# Side-chain swaps in a minibinder against THEM4

The target is the acyl-coenzyme A thioesterase THEM4 from Actinomycetes.

Target sequence: MSTGTPIEVPWRVLPDYRCFGCSPSNEHGLRLSFTHSGDGIECVLRVDRTFESYPGVVHGGIATTVCDEIMGNLLVLKVGTSVFTTTLRTRYLSPLAVGVEYRCVATADDVDAPPYRAYAEITDPDGATCVTAVGTYQPATAAQARERMDLTDTEADLIESALADLRRGQ

Starting binder sequence: SRALNKLSDKESEEAVRAFSRELAGDGNEDAFYDLLSAFQHVKRFGKVNRELLRKLGFSEDQIAAFEAFIEELRSR

This is the structural model for those sequences.
Amino acid sequence: MSTGTPIEVPWRVLPDYRCFGCSPSNEHGLRLSFTHSGDGIECVLRVDRTFESYPGVVHGGIATTVCDEIMGNLLVLKVGTSVFTTTLRTRYLSPLAVGVEYRCVATADDVDAPPYRAYAEITDPDGATCVTAVGTYQPATAAQARERMDLTDTEADLIESALADLRRGQ
Amino acid sequence: SRALNKLSDKESEEAVRAFSRELAGDGNEDAFYDLLSAFQHVKRFGKVNRELLRKLGFSEDQIAAFEAFIEELRSR
């Protein structure tokens, strides 16, 4: 089991960050934690019955949410801007079982120019692929982010500073 | 795979699209994206995942063609 250092996503600077996908503080969310994996990132996925569709079966929309979240965060880390999903294509090849540990990985094409393309794959403990996804994403400028997000001026300044730090560390 | 990493992402996408066109015809975006996902798997794990391709609905002949395609790219 990979135990790399958890990546600090820039959204952690917001005092009330409650992303359904990756906020550790959202008790109703997935609380995904990412680590580096090659030129991409990965996370472990194990969910309880809160996220089921049929008894013992993880809802297909949750699988899609996991893929979207990891792909979007990978692109934020690579580009140093917020991104918004424009397309998302998911193939559900095998159902995910409640209580089973899965691995989700994301990689991306070069981020020379938008739209950005990323890829995700969820594998079971035997390494068999259960879900694949391909997504496209558009970056948002600071002005666009302020227009689209419910942020105070202070919060907007905090997140833009964190994103700028990502760009400088590149 | 190290050989596949010599191609830019644009070159890889162009190669996969051309292969998809030959395998499944022009304008079959489902086949293109499925083959692109299978290609990303090869880049990450170093080998073709035949089971993934079967689950995606490709025939054994199509899977063999994909393996030959990967081998050809590696030979560049």

Nothing here rests on measurement; every structure and outcome is a computed prediction.

## 1. Tyr33Asp/Lys55Leu

For the Tyr33Asp/Lys55Leu variant, predicted affinity declines sharply, and no reliable binding pose emerges. In the starting binder, Tyr33 on helix 2 rests against the target's strand residues Arg89 and Val134. Lys55 on helix 3 lies against target Leu93 and hydrogen-bonds to Ser94 and the Thr129 backbone. Aspartate offers less packing surface and leucine's side chain cannot hydrogen-bond, so either could be responsible. The starting binder remains the working design.

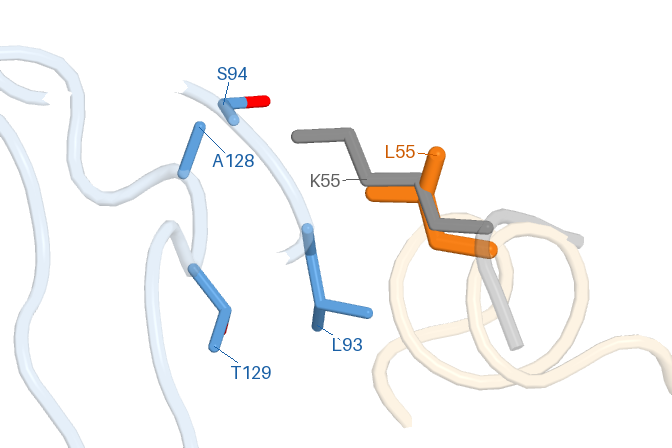
Lys55Leu near target Leu93, Ser94 and Thr129, with the old side chain gray, the new one orange and target residues blue. Here and below, any dashes link polar atoms that lie close in one sampled model; some don't hold up in repeat predictions, and the text doesn't count them.

## 2. Arg44Lys/Leu52Phe

In the Arg44Lys/Leu52Phe variant, modelled recognition of the target is far poorer, with no convincing placement. Binder Arg44, on helix 2, ordinarily pairs with target Glu42 and leans on Val105, despite nearby Arg103. Binder Leu52, on helix 3, meets target Thr129. Lysine keeps the charge but lacks arginine's flat guanidinium group, while phenylalanine may be too bulky.

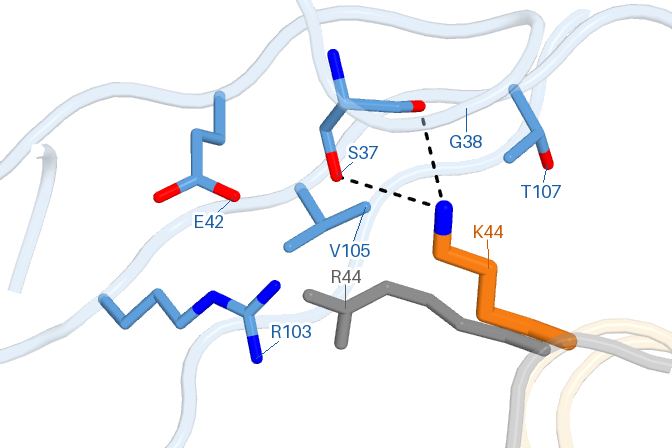
Arg44Lys near target Glu42, Arg103 and Val105.

## 3. Asp9Arg/Asn28Asp

With Asp9Arg/Asn28Asp, predicted binding holds about steady. Binder Asp9, on helix 1, sits beside the like charges of target loop residues Asp109 and Asp110. Arginine forms a salt bridge with Asp109 and hydrogen-bonds to the Pro115 backbone, but approaches positive Arg117, perhaps trading one repulsion for another. Binder loop residue 28 makes no lasting contact in either form. Neither swap is kept.

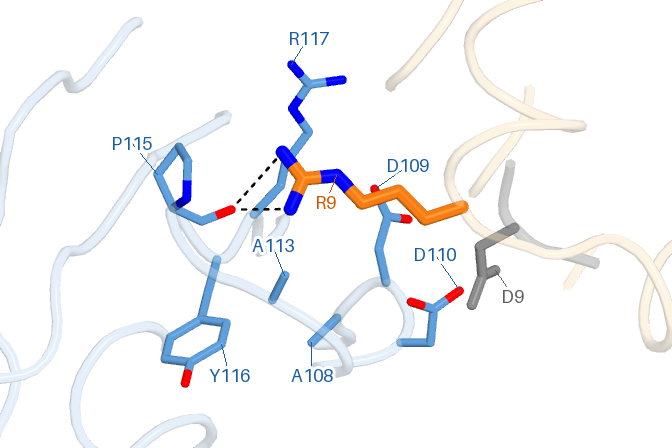
Asp9Arg near target Asp109, Asp110, Pro115 and Arg117.

## 4. Glu13Met/Tyr33Arg

Summary for Glu13Met/Tyr33Arg: a large predicted setback, without a dependable pose. Methionine cannot reproduce the salt bridge from binder Glu13, on helix 1, to target Arg117. Arginine at binder position 33 would also put a positive charge beside target Arg89. Both swaps plausibly suit this arginine-rich surface poorly.

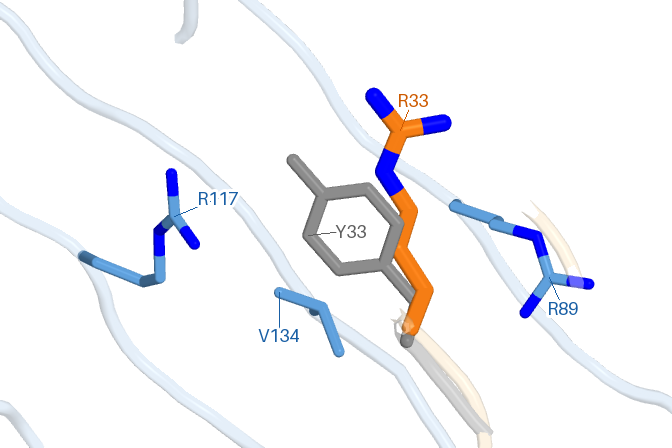
Tyr33Arg near target Arg89, Arg117 and Val134.

## 5. His41Arg/Lys55Trp

For the His41Arg/Lys55Trp variant, computed affinity falls steeply, and the binder's position becomes uncertain. His41, on its second helix, normally hydrogen-bonds to target Glu121. Arginine would complement that charge but may be too long, while tryptophan may struggle to reproduce binder Lys55's bonds to target Ser94 and Thr129.

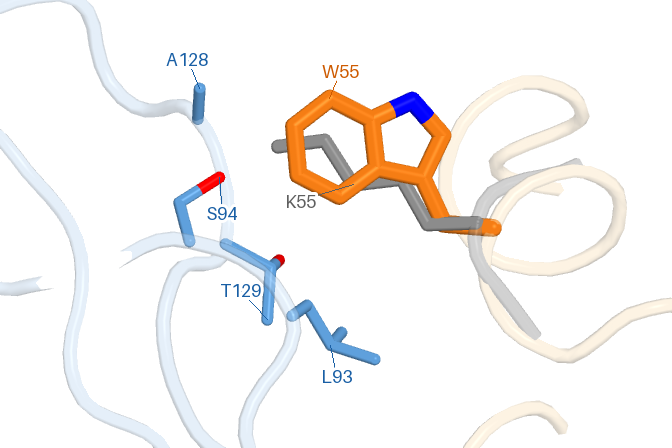
Lys55Trp near target Leu93, Ser94 and Thr129.

## 6. Phe32Trp/Gln40Phe/Leu52Ser

In the Phe32Trp/Gln40Phe/Leu52Ser variant, predicted recognition is poorer. On helix 2, residue 32 only grazes target Arg117 in either form, and Phe40 lies against target Tyr119 as glutamine did. Ser52 gives up leucine's packing against target Thr129. Binder Asn49 gains a hydrogen bond to that threonine, but binder Lys55 loses its own. A looser seat for helix 3 may contribute to the decline.

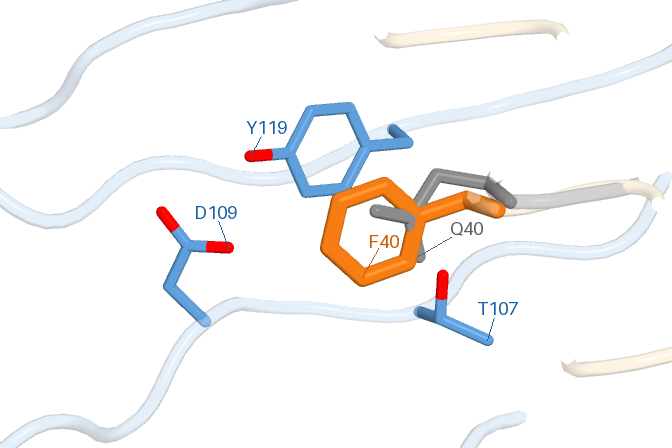
Gln40Phe near target Thr107, Asp109 and Tyr119.

## 7. Leu52Arg/Lys55Tyr

With Leu52Arg/Lys55Tyr, predicted binding weakens greatly, and no trustworthy complex forms. Both swaps alter the face of helix 3 that meets the target loops carrying Leu93 and Thr129. A charge replaces a hydrophobic contact and a rigid ring replaces a flexible amine, probably spoiling that fit.

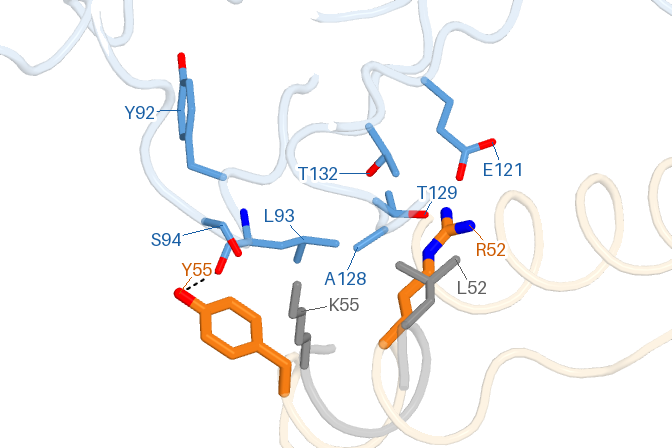
Lys55Tyr and Leu52Arg near target Leu93, Ser94 and Thr129.

## 8. Tyr33Ile/Gln40Trp/Arg44Trp

Summary for Tyr33Ile/Gln40Trp/Arg44Trp: a severe predicted setback, with the pose unresolved. The original helix 2 residues touch the target's strands at Arg89, Val134, Tyr119 and Val105. Two tryptophans a turn apart may crowd this surface, and Trp44 cannot form arginine's salt bridge with target Glu42. Isoleucine's share is unknown.

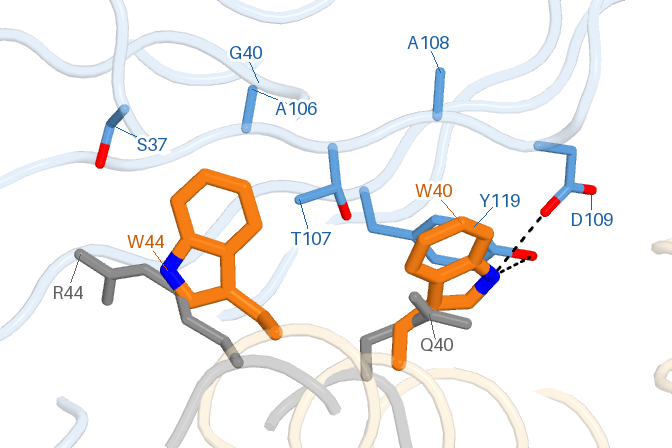
Arg44Trp and Gln40Trp near target Thr107, Asp109 and Tyr119.

## 9. Asp34Glu/Lys55Pro

For the Asp34Glu/Lys55Pro variant, expected affinity drops heavily, and the model finds no secure pose. Binder Asp34, on helix 2, bridges target Arg89 and Arg91; glutamate preserves the charge but changes its reach. Proline removes the binder's lysine contacts and tends to break helices, which could alone explain the result.

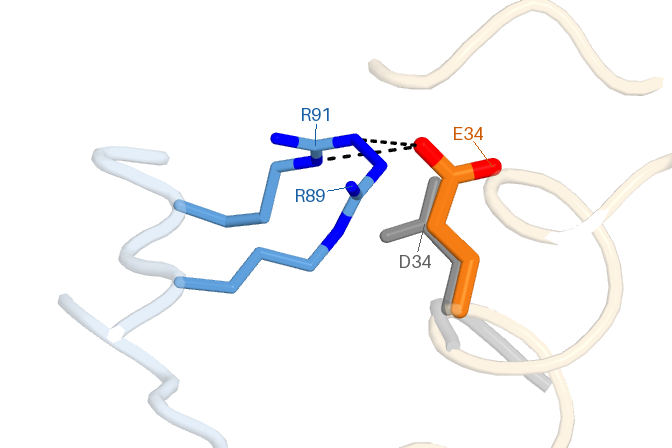
Asp34Glu near target Arg89 and Arg91.

## 10. Glu13Val/Asp34Asn/Leu56Asn

In the Glu13Val/Asp34Asn/Leu56Asn variant, computed recognition is much poorer, with no credible pose. The binder loses the acids that pair with target Arg117, Arg89 and Arg91. Polar asparagine also replaces Leu56, which packs from helix 3 against target Arg91 and Leu93. The damage is probably shared.

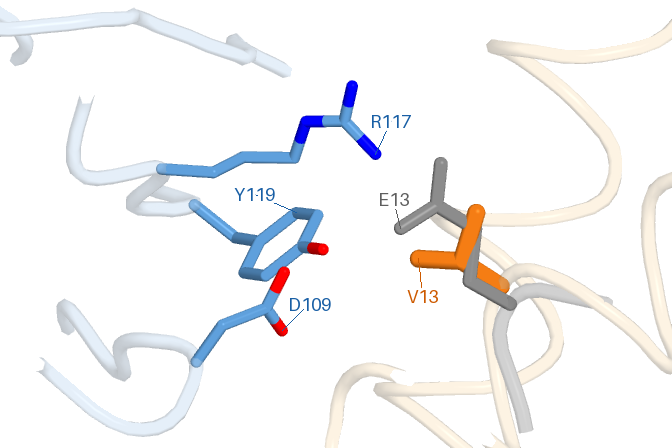
Glu13Val near target Asp109, Arg117 and Tyr119, with the variant laid onto the earlier design's pose.

## 11. Arg2Phe/Asp9Gln

With Arg2Phe/Asp9Gln, predicted binding improves. Binder loop residue 2 has no persistent target contact before or after. Gln9 sheds aspartate's repulsion with target Asp109 and Asp110, nestles against Val111, Tyr116 and Arg117, and hydrogen-bonds to the backbones of Pro115 and Arg117. Its own backbone pairs with that of Asp110.

A neutral amide seems to suit a site flanked by both charges, where neither aspartate nor arginine escapes repulsion, although the swap is not tested alone. Binder Ser12, Tyr33 and Gln40 also gain hydrogen bonds, while Lys55 loses one. This variant becomes the working design.

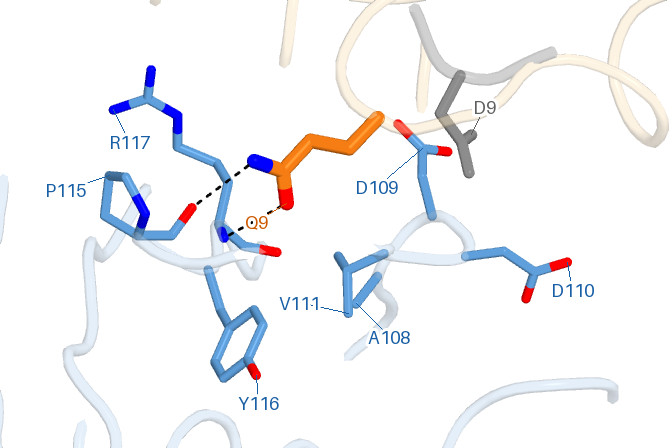
Asp9Gln near target Asp110, Val111, Pro115, Tyr116 and Arg117.

## 12. Glu14Asp/Arg21Asp/Phe45Ile

Summary for Glu14Asp/Arg21Asp/Phe45Ile: a predicted improvement. Positions 14 and 21 on helix 1 make no sustained target contact, and Ile45 on helix 2 loses phenylalanine's glancing touch on target Glu121. Binder His41 now packs against Glu121 and Lys55 regains its bond to target Ser94, but binder Ser12 and Gln40 each lose a hydrogen bond. These contacts do not clearly explain the gain. All three swaps enter the working design.

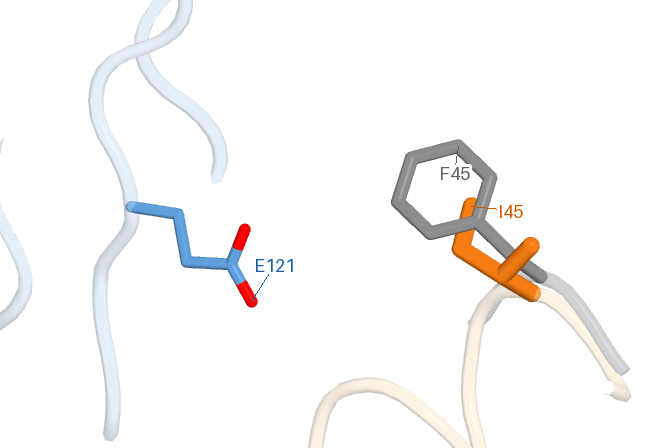
Phe45Ile near target Glu121.

## 13. Ser8Gly/Tyr33Trp/Arg44Gln

For the Ser8Gly/Tyr33Trp/Arg44Gln variant, predicted affinity declines. Binder loop residue 8 stays marginal to the interface. Trp33 keeps tyrosine's packing but loses its hydrogen bond to target Arg117. In the working design, binder Arg44 pairs with target Glu121 and packs against Val105; shorter, neutral glutamine hardly reaches either. That lost anchor is a plausible cause.

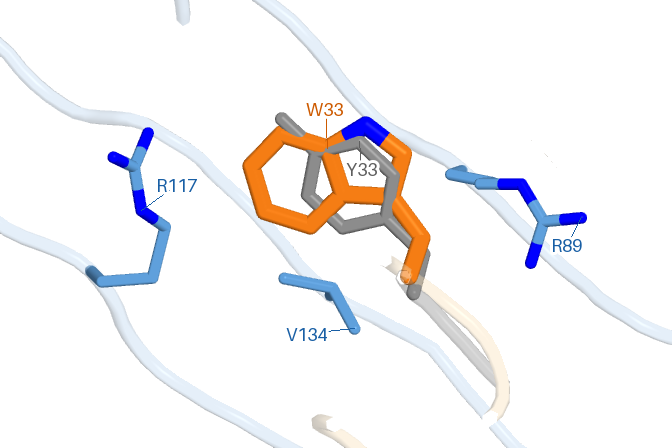
Tyr33Trp near target Arg89, Arg117 and Val134.

## 14. Glu13Gln/Gln40Trp

In the Glu13Gln/Gln40Trp variant, modelled recognition is far poorer. Binder Gln13 reduces the salt bridge with target Arg117 to a hydrogen bond. Binder Trp40 still meets target Tyr119, but presses against Asp109 where glutamine hydrogen-bonded to it. Binder Gln9 and Tyr33 also lose their bonds to Arg117, suggesting that added bulk cannot replace this polar network.

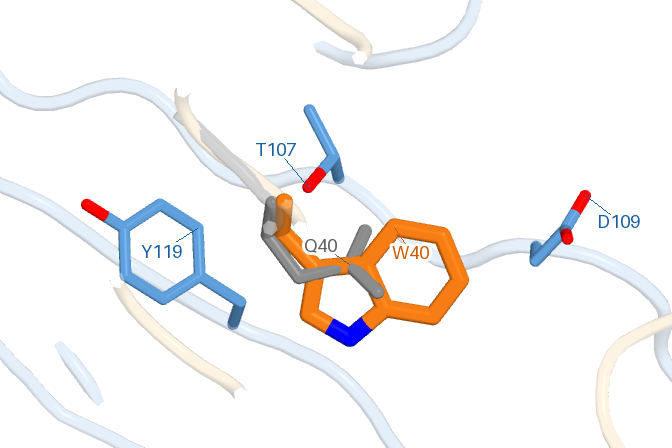
Gln40Trp near target Thr107, Asp109 and Tyr119.

## 15. Arg44Lys/Lys55Arg

With Arg44Lys/Lys55Arg, predicted binding weakens greatly. Binder Lys44 retains the salt bridge to target Glu121 but loses the packing against Val105. Binder Arg55 retains the hydrogen bonds to target Ser94 and Thr129 but loses the packing against Leu93. Since both charges survive, side-chain shape appears to matter at one or both sites.

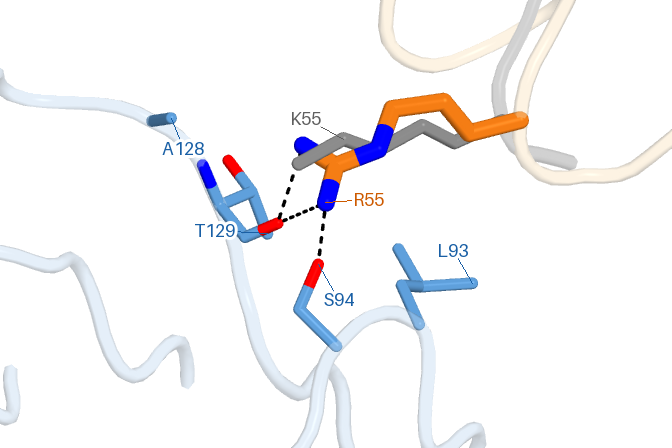
Lys55Arg near target Leu93, Ser94 and Thr129.

## 16. Ser12Thr/Tyr33Gln

Summary for Ser12Thr/Tyr33Gln: a predicted improvement. On helix 1, serine only brushes target Asp109, whereas threonine, with its extra methyl group, both packs against it and hydrogen-bonds to it. Binder Gln33 keeps contact with target Arg89 but relinquishes Val134 and Arg117. Meanwhile, binder Asp30 settles against Arg89 and Leu36 against Arg117. A ring at position 33 thus appears dispensable, though neither swap can claim the gain alone. Both join the working design.

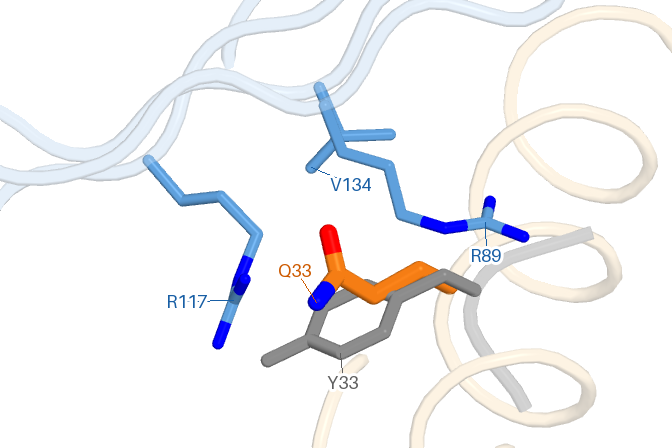
Tyr33Gln near target Arg89, Arg117 and Val134.

## 17. Gln33Tyr/Leu56Val

For the Gln33Tyr/Leu56Val variant, computed affinity declines. Binder Tyr33 recovers its packing against target Val134 and its hydrogen bond to Arg117, but the shorter Val56 keeps only target Arg91 and loses Leu93. Binder Gln9 also slips away from target Val111 and Tyr116. The restored ring may disturb helix 1, or helix 3 may miss leucine's reach.

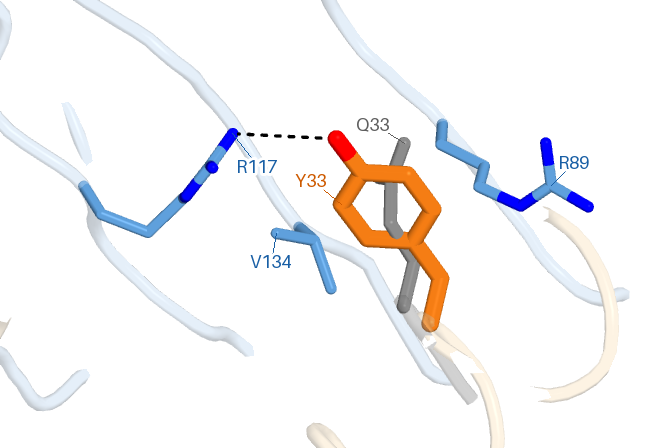
Gln33Tyr near target Arg89, Arg117 and Val134.

## 18. Glu13Asp/Asp34Ala/Leu36Val

In the Glu13Asp/Asp34Ala/Leu36Val variant, predicted recognition is much poorer. Binder Asp13 still pairs with target Arg117 but comes near the like charge of Asp109. Ala34 forfeits the salt bridges to target Arg89 and Arg91. Val36, on helix 2, keeps target Tyr119 but loses Arg117, and binder Gln9 loses part of its hold on the target loop. The missing salt bridges are a likely contributor among several.

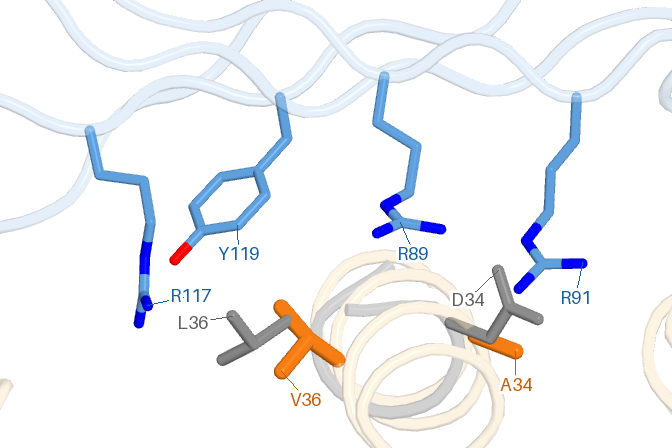
Leu36Val and Asp34Ala near target Arg89, Arg91, Arg117 and Tyr119.

## The final design

The best design is variant 16, which carries Arg2Phe/Asp9Gln/Ser12Thr/Glu14Asp/Arg21Asp/Tyr33Gln/Phe45Ile. It is predicted to bind far better than the starting binder, with a confidently modelled interface.

Final binder sequence: SFALNKLSQKETEDAVRAFSDELAGDGNEDAFQDLLSAFQHVKRIGKVNRELLRKLGFSEDQIAAFEAFIEELRSR

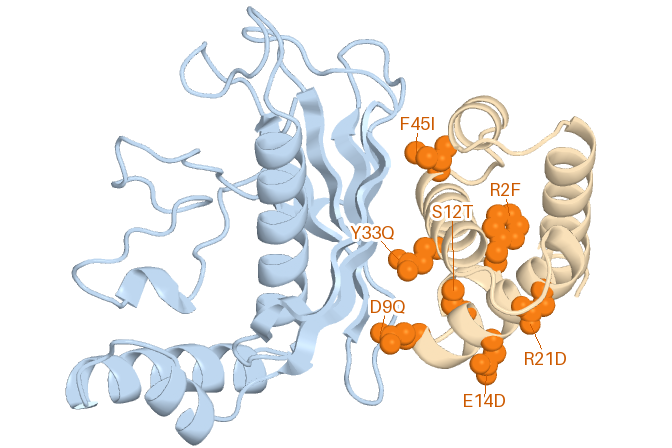
The whole final complex, with the target pale blue, the binder pale orange and side chains that differ from the start as orange spheres.

## What this target wants from a binder

On helix 1, the predictions favor neutral polar residues facing the target's acidic loop: Gln9 to bond with its backbone and Thr12 to engage Asp109. Binder Glu13 supplies the charge that pairs with target Arg117.

On helix 2, they favor acids, Asp30 and Asp34, opposite the target's Arg89–Arg91 patch, with neutral Gln33 alongside. Binder Leu36 covers target Arg117 and Tyr119, and Ser37 meets Thr132. Binder Gln40 hydrogen-bonds to target Thr107 and Asp109, the latter also paired with binder Lys43. The binder's His41 and Arg44 engage target Glu121, with the arginine also resting on Val105.

On helix 3, they favor leucines at 52 and 56 against target Thr129, Arg91 and Leu93, together with Lys55, which combines packing with a hydrogen bond to the target backbone.

The predictions disfavor variants that neutralize binder positions 13 or 34, put an aromatic ring at 40, shorten the contacting leucines, or replace Arg44 or Lys55, even with the same charge. Because every swap comes with others, these preferences remain inferences, but together they point to matched charge and close fit over added bulk.